The target is a DUF1826 domain-containing protein from Methylosinus.

Target sequence: MLRDEAAAPPSSSARRLMQSRSICLLPRALEPRIAKTLDAMSLARPLRLRVTGAEETLPRALLDALDEAALAPKWLAEWLAKDVMRLARLYREATRAGELRVRLETIDDDACRLFHVDFVRFRLVTTYCGPGTQWIAPGPEADPLAENSIRQLERGWVAIMRGEKAASADLRALPHRSPPIAGTGVERLFLAIDEAPSPSR

Starting binder sequence: DKEFEKLLKKAKKSYKKVYKLKKKMDENGATGADKKKFRKMFNSLYEMIIELFYMKKGDPRALKLHAEAEKLL

This is the structural model for those sequences.
Amino acid sequence: MLRDEAAAPPSSSARRLMQSRSICLLPRALEPRIAKTLDAMSLARPLRLRVTGAEETLPRALLDALDEAALAPKWLAEWLAKDVMRLARLYREATRAGELRVRLETIDDDACRLFHVDFVRFRLVTTYCGPGTQWIAPGPEADPLAENSIRQLERGWVAIMRGEKAASADLRALPHRSPPIAGTGVERLFLAIDEAPSPSR
Amino acid sequence: DKEFEKLLKKAKKSYKKVYKLKKKMDENGATGADKKKFRKMFNSLYEMIIELFYMKKGDPRALKLHAEAEKLL
Repeated sequence: MLRDEAAAPPSSSARRLMQSRSICLLPRALEPRIAKTLDAMSLARPLRLRVTGAEETLPRALLDALDEAALAPKWLAEWLAKDVMRLARLYREATRAGELRVRLETIDDDACRLFHVDFVRFRLVTTYCGPGTQWIAPGPEADPLAENSIRQLERGWVAIMRGEKAASADLRALPHRSPPIAGTGVERLFLAIDEAPSPSR
Repeated sequence: DKEFEKLLKKAKKSYKKVYKLKKKMDENGATGADKKKFRKMFNSLYEMIIELFYMKKGDPRALKLHAEAEKLL
């Protein structure tokens, strides 16, 4: 059964999964009207929203950035703000991060077409429009040259992925990439949440 | 089809074992050894569920099993 609204899973579940896994998958379905309206919004104007904030300041920073983007219809912008904040809360509670970095961006090229690992502790991703993030299943057969090892997130599904700063010999960072879409006419509306860099370093 | 149904059956058996261990831990208090055993068994179950998602996109039985397993955490 898919979650049919943007309800976040229990935060303790995600935290416990990430103690022993390189990826936590959170299936959910975007309501069809929301999905259609997101598609129309994304076609009408690209987004490049990048904000940082702690628990107390992130909501205002996000709302200000969304207001500046002047998204239409307004009810969808409000839904999007609520969903991003819900996922930020999930990320913060699953990882105990204090200050978060949120990126909500329209992507139409192959900027991240090579499989890579992130230099963060954890990254939360979801795709509101277009094809989802691709990742490589961990294990001895984890080889990007083996086509059957590549997995792709379904639209709306959420993943929390382990990065290098939380990796160990037994819990490796998760290789992933943007699906190759350059020149296809396809656009992705992509959300990434991770821990903001330390300002003193 | 045949491979999917076989794995689904195996995953359901694994879920029952994980569920019983969770109930035992909740009733008797969890030791450190119990917690390690639970994490290992749960991770094995979770891997099977992910494989099911890959083998048959959107299968409602696999999605239900994922939701039920998540409740054990």

All structures and outcomes described here come from computational prediction, not from measurement.

The first candidate, K57A, is expected to reduce affinity sharply. Lys57, in a binder loop, lies against the target's Glu154 and forms a salt bridge with it. Alanine has neither the reach nor the charge for this pairing, which may explain why no reliable binding pose emerges.

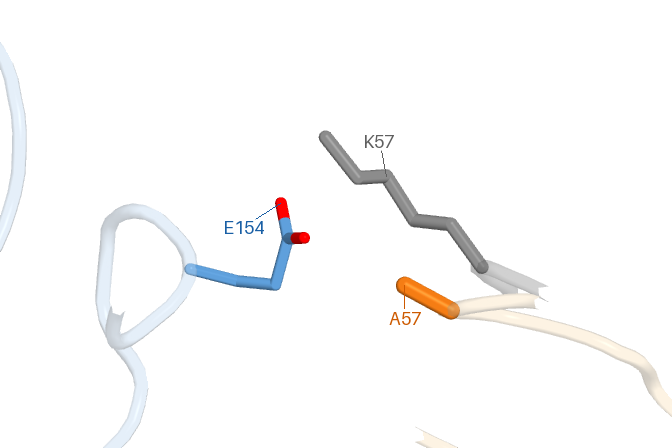
K57A overlaid on the earlier pose near target Glu154, with the old side chain gray, the new orange and the target blue. In every panel, a dashed line is a polar contact in that particular model; the text goes by what most predictions agree on, which may be fewer bonds.

R39E, in the binder's second helix, is expected to hurt. Arg39 has no consistent partner in the starting design, and the variant cannot be placed with confidence, so the contacts leave this result unexplained.

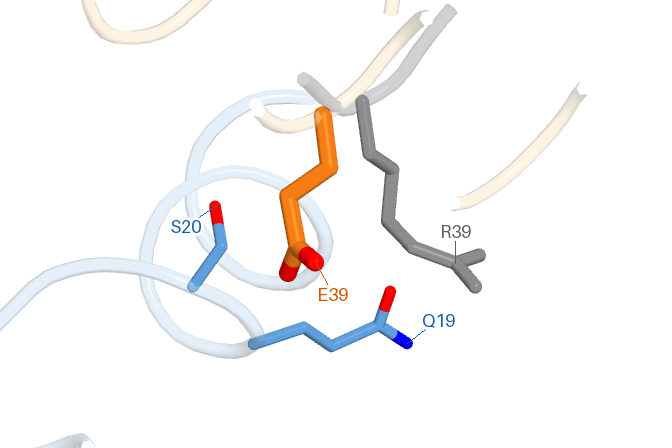
R39E beside target Gln19 and Ser20.

For K10E/L63H, a large loss of affinity is expected. The binder's Lys10 makes no steady contact, whereas its third-helix Leu63 rests on target Pro27 and Trp157. A polar histidine may suit that hydrophobic patch poorly, but the pose is uncertain and neither substitution is tested alone.

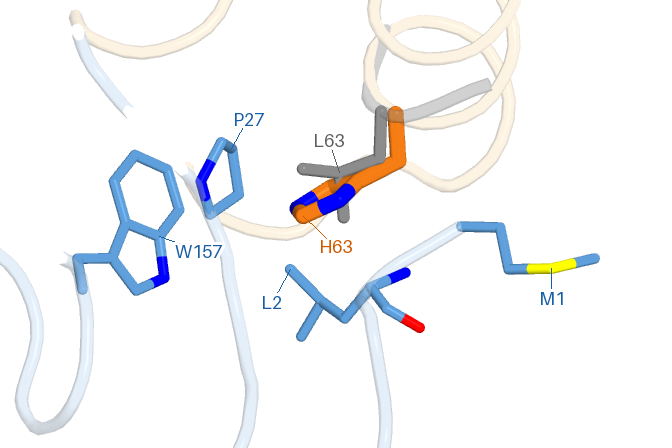
L63H overlaid on the earlier pose, near target Pro27 and Trp157.

Y46N is expected to hurt severely. From the second helix, the binder's Tyr46 lies against target Leu17 and Arg21 and hydrogen-bonds to the backbone of Leu25. Asparagine is probably too short to span these sites, and no dependable pose is found.

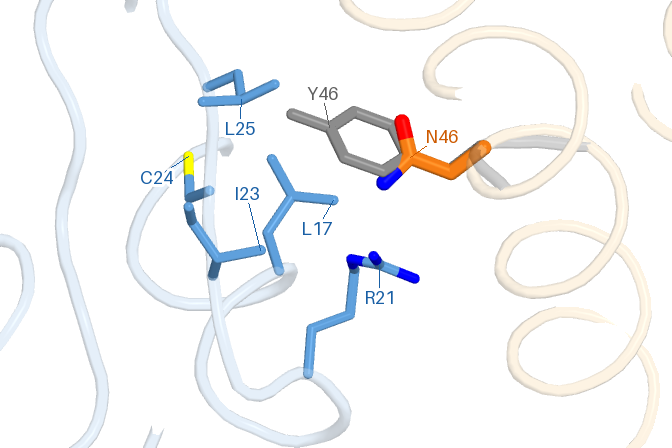
Y46N overlaid on the earlier pose, near target Leu17, Arg21 and Leu25.

The pair K22R/E70R is expected to reduce affinity greatly. K22R preserves a positive charge near the target's Arg16, while E70R reverses the charge of a glutamate that pairs with target Arg3. Added repulsion is plausible, although the variant's placement is unresolved and the two effects cannot be separated.

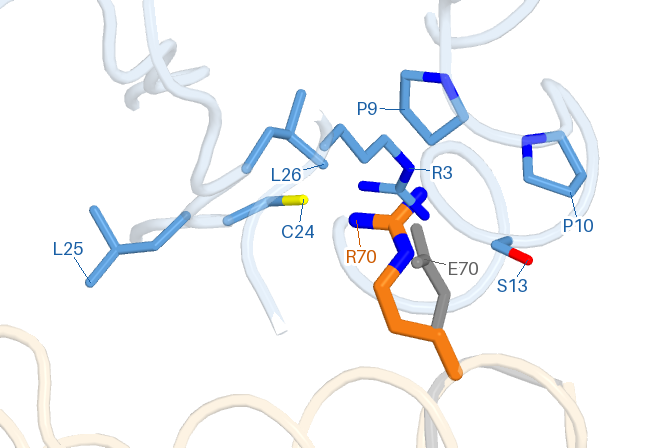
E70R overlaid on the earlier pose, near target Arg3 and Ser13.

With N43Y, affinity is expected to fall steeply. The binder's Asn43, in the second helix, hydrogen-bonds to target Arg21. A bulky ring may not fit where this small amide sits, and the complex is no longer modelled with confidence.

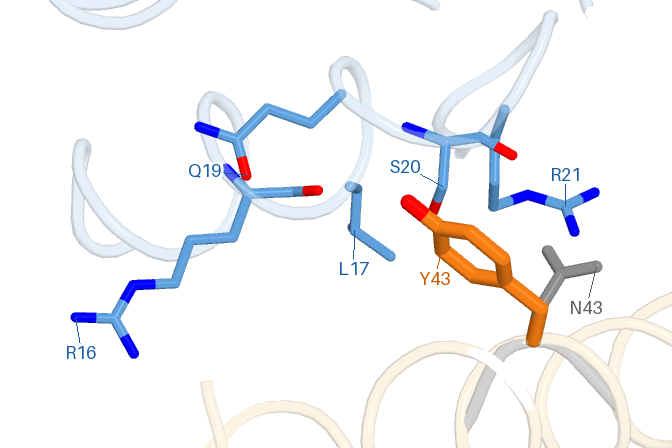
N43Y overlaid on the earlier pose, near target Ser20 and Arg21.

K57P is expected to hurt badly, leaving the starting design as the current lead. Like alanine, proline cannot form the salt bridge to target Glu154 and gives no reliable pose. It may also distort the binder's loop.

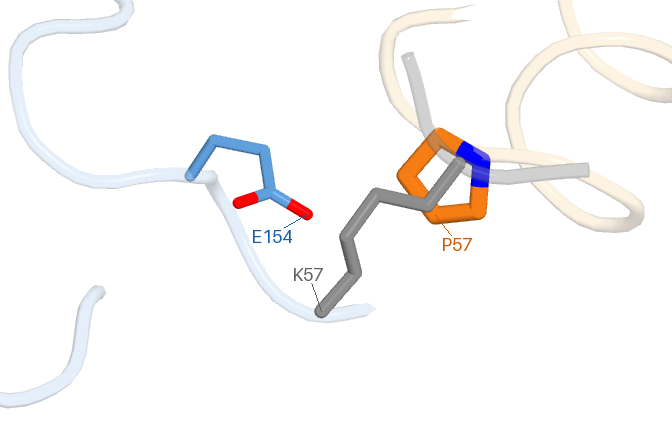
K57P overlaid on the earlier pose, near target Glu154.

E47D, in the second helix, is expected to enhance affinity, and this candidate becomes the current lead. Aspartate keeps the salt bridge to target Arg21 with one methylene fewer. Nearby, the binder's Asn43 gains a hydrogen bond to the backbone of target Ser20, and its own backbone bonds to Arg21. The shorter acid may let the helix settle more closely against this target loop.

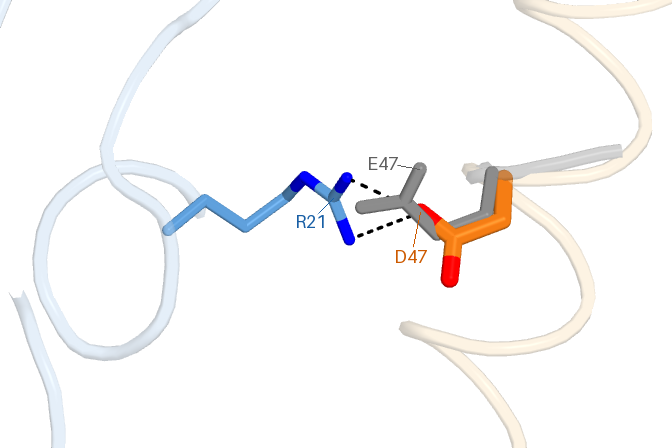
E47D beside target Arg21.

Against this lead, Y46D/H66F is expected to reduce affinity. The binder's Asp46 forms a salt bridge with target Arg21 but gives up the tyrosine's packing, while Phe66 loses the third-helix histidine's contact with target Pro27. Both original side chains hydrogen-bond to the backbone of target Leu25, and the new charge pair apparently cannot offset the combined losses.

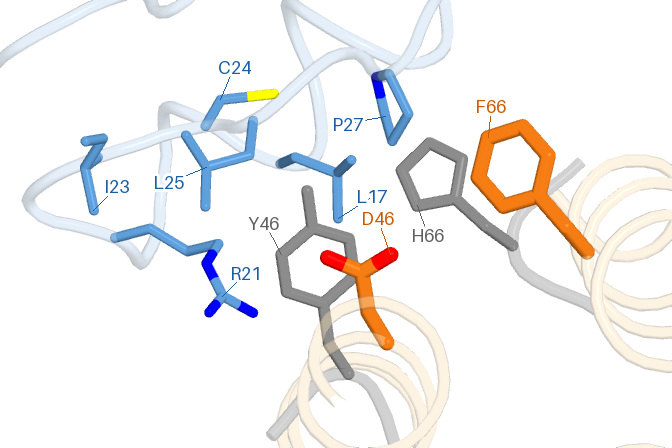
Y46D/H66F near target Leu17, Arg21, Leu25 and Pro27.

R39E, now made alongside Asp47, is expected to help and is carried forward. Arginine and glutamate both touch target Ser20 in this setting. The binder's Leu63 gains contact with target Trp157, while its Asn43 loses the bond to the Ser20 backbone. These changes offer no clear explanation, but the contrast with the earlier R39E candidate shows that the predicted effect depends on the residue at binder position 47.

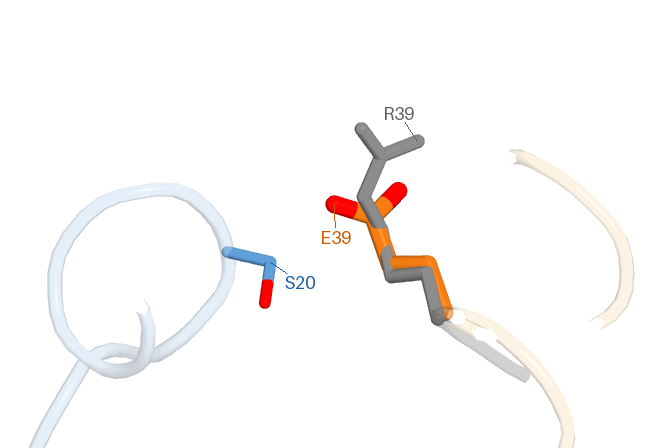
R39E beside target Ser20.

A large reduction in affinity is expected from N43K. In the current lead, Asn43 hydrogen-bonds to both Ser20 and Arg21 of the target. Lysine would bring a long, positive side chain next to that arginine and, like tyrosine, yields no trustworthy pose, suggesting a site suited to a compact polar residue.

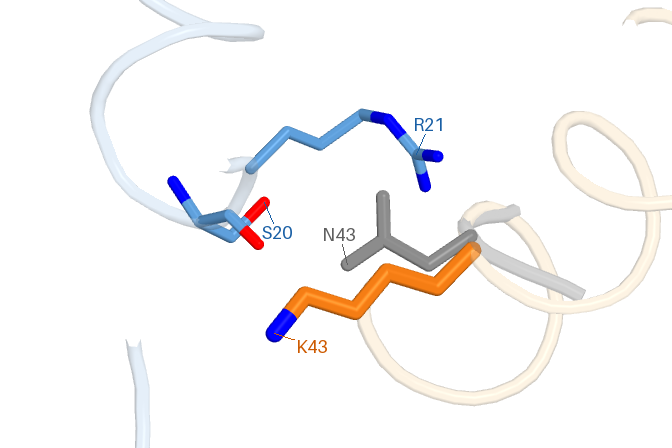
N43K overlaid on the earlier pose, near target Ser20 and Arg21.

D47Q is expected to hurt greatly. A neutral amide cannot replace the binder's salt bridge to target Arg21, and the variant has no well-defined placement. Since the similarly sized glutamate supports that bridge, the missing charge is a likely cause.

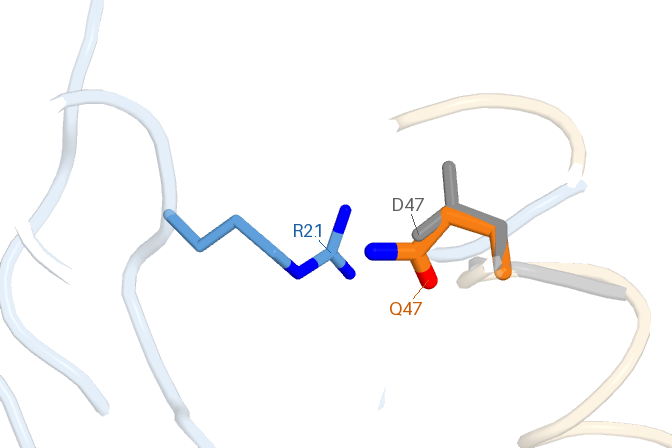
D47Q overlaid on the earlier pose, near target Arg21.

E39T/Y54E is expected to lower affinity. The binder's Tyr54, late in the second helix, makes packing contacts and hydrogen bonds with target Trp135 and Gln152. Glutamate instead pairs with target Arg151 and touches Trp157, while binder Thr39 only grazes target Ser20. The binder shifts, and its Asn43 and Tyr46 each lose a contact with target Arg21. Either substitution could be responsible.

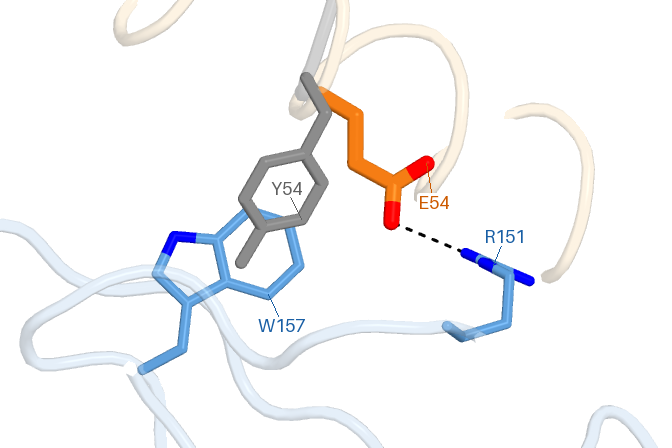
Y54E near target Arg151 and Trp157, with the old binder overlaid on the new pose.

The combination E39Q/E51W is expected to hurt. The binder's Gln39 still touches target Ser20, and its Trp51 reaches target Glu141 and Ala142, whereas Glu51 has no steady partner in the current lead. Binder Tyr54, however, stops packing against target Gln152. That loss, or the removal of two negative charges near target arginines, may outweigh the added contact.

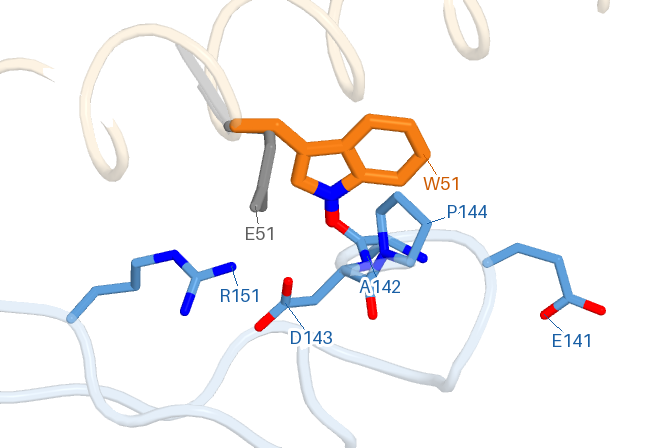
E51W near target Glu141, Ala142 and Arg151.

Affinity is expected to drop with F42I/Y46W. In the second helix, Ile42 loses the phenylalanine's contact with target Leu17. The binder's Trp46 retains its contacts with target Leu17 and Leu25 but leaves Arg21. The pose shifts, and binder Ile50 and Tyr54 lose interactions with target Trp135, suggesting that the new pair fits the surface less well despite remaining hydrophobic.

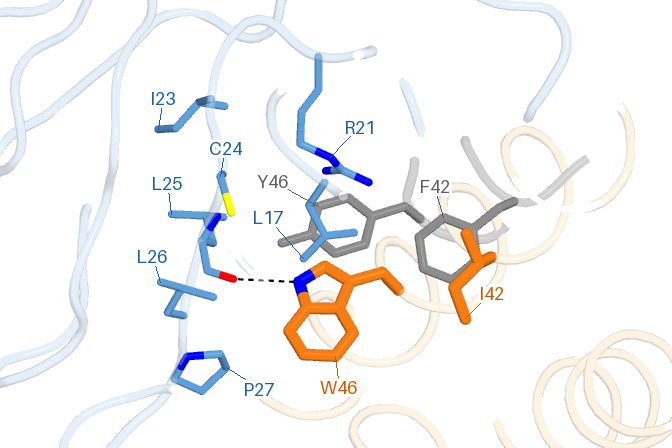
F42I/Y46W near target Leu17, Arg21 and Leu25.

F42S alone is expected to reduce affinity drastically. The small, polar serine makes no lasting contact with target Leu17. Although some contacts form elsewhere, the binder also loses interactions with target Arg21 and Trp135. As isoleucine likewise misses Leu17, the phenyl ring's reach probably helps to seat the helix.

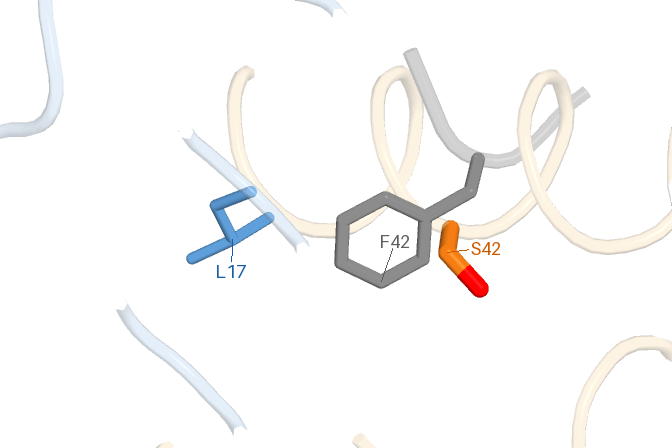
F42S beside target Leu17.

E39I/I50V is expected to hurt severely. The binder's Ile50 rests against target Leu25 and Trp135, and valine may underfill that space, while E39I puts a hydrophobic group beside target Ser20. Without a reliable pose or separate variants, the cause remains open.

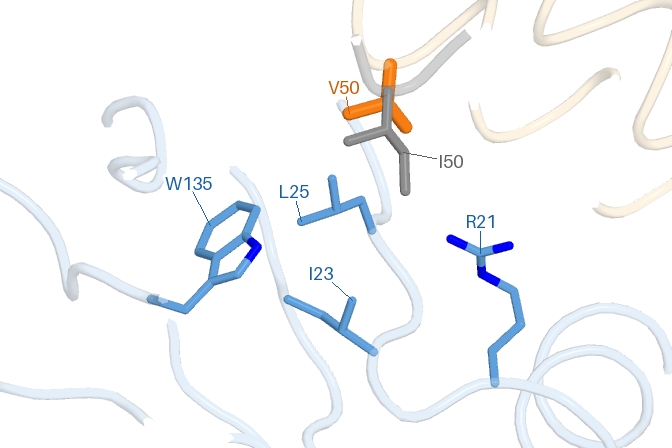
I50V near target Leu25 and Trp135.

E51D/Y54T is expected to enhance affinity, and both substitutions are kept. The binder's Asp51 forms a salt bridge with target Arg151, against which its Thr54 and Ile50 also pack. Binder Asn43 regains its bond to the backbone of target Ser20, and Tyr46 adds contact with target Cys24. Together these gains appear to outweigh the lost contacts with target Trp135 and Gln152 and the lost salt bridge to Glu154, though neither substitution can be credited alone.

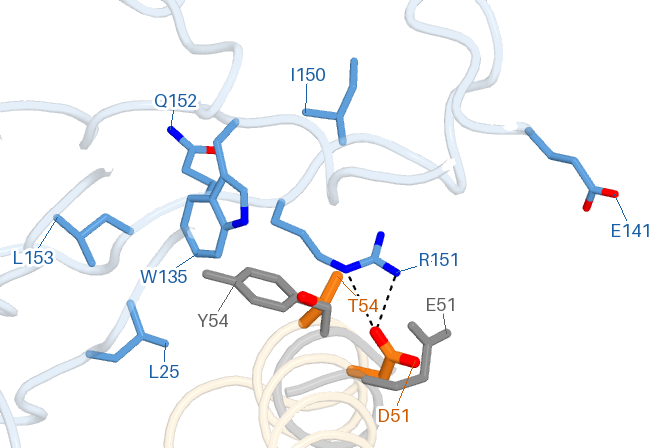
E51D/Y54T near target Trp135, Arg151 and Gln152.

The best design overall carries R39E/E47D/E51D/Y54T. Its interface is confidently modelled, and it is expected to bind far more strongly than the starting design.

Final binder sequence: DKEFEKLLKKAKKSYKKVYKLKKKMDENGATGADKKKFEKMFNSLYDMIIDLFTMKKGDPRALKLHAEAEKLL

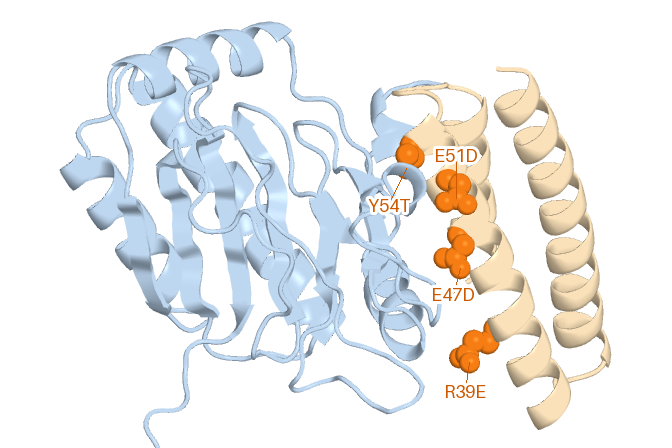
The final complex, with the target pale blue, the binder pale orange and the substituted side chains as orange spheres.

The predictions favor a binder whose second helix combines a hydrophobic center with short acids facing the target's arginines. The binder's aromatic Phe42 and Tyr46 cover target Leu17, while its Ile50, Phe53 and Leu63 share the target patch of Leu25, Pro27 and Trp157. Its Tyr46 and His66 hydrogen-bond to the backbone of target Leu25. Around this center, binder Asp47 and a compact Asn43 engage target Arg21, binder Asp51 and Thr54 meet target Arg151, and the loop's Lys57 lies against target Glu154. Glutamate at binder position 39 is favored with Asp47 but not with Glu47.

The predictions disfavor shrinking the binder's aromatic residues at positions 42 and 46, placing a bulky or positive residue at 43, neutralizing 47, or removing the lysine at 57. On the weaker evidence of paired substitutions, they also favor retaining the binder's Ile50, Leu63, His66 and Glu70.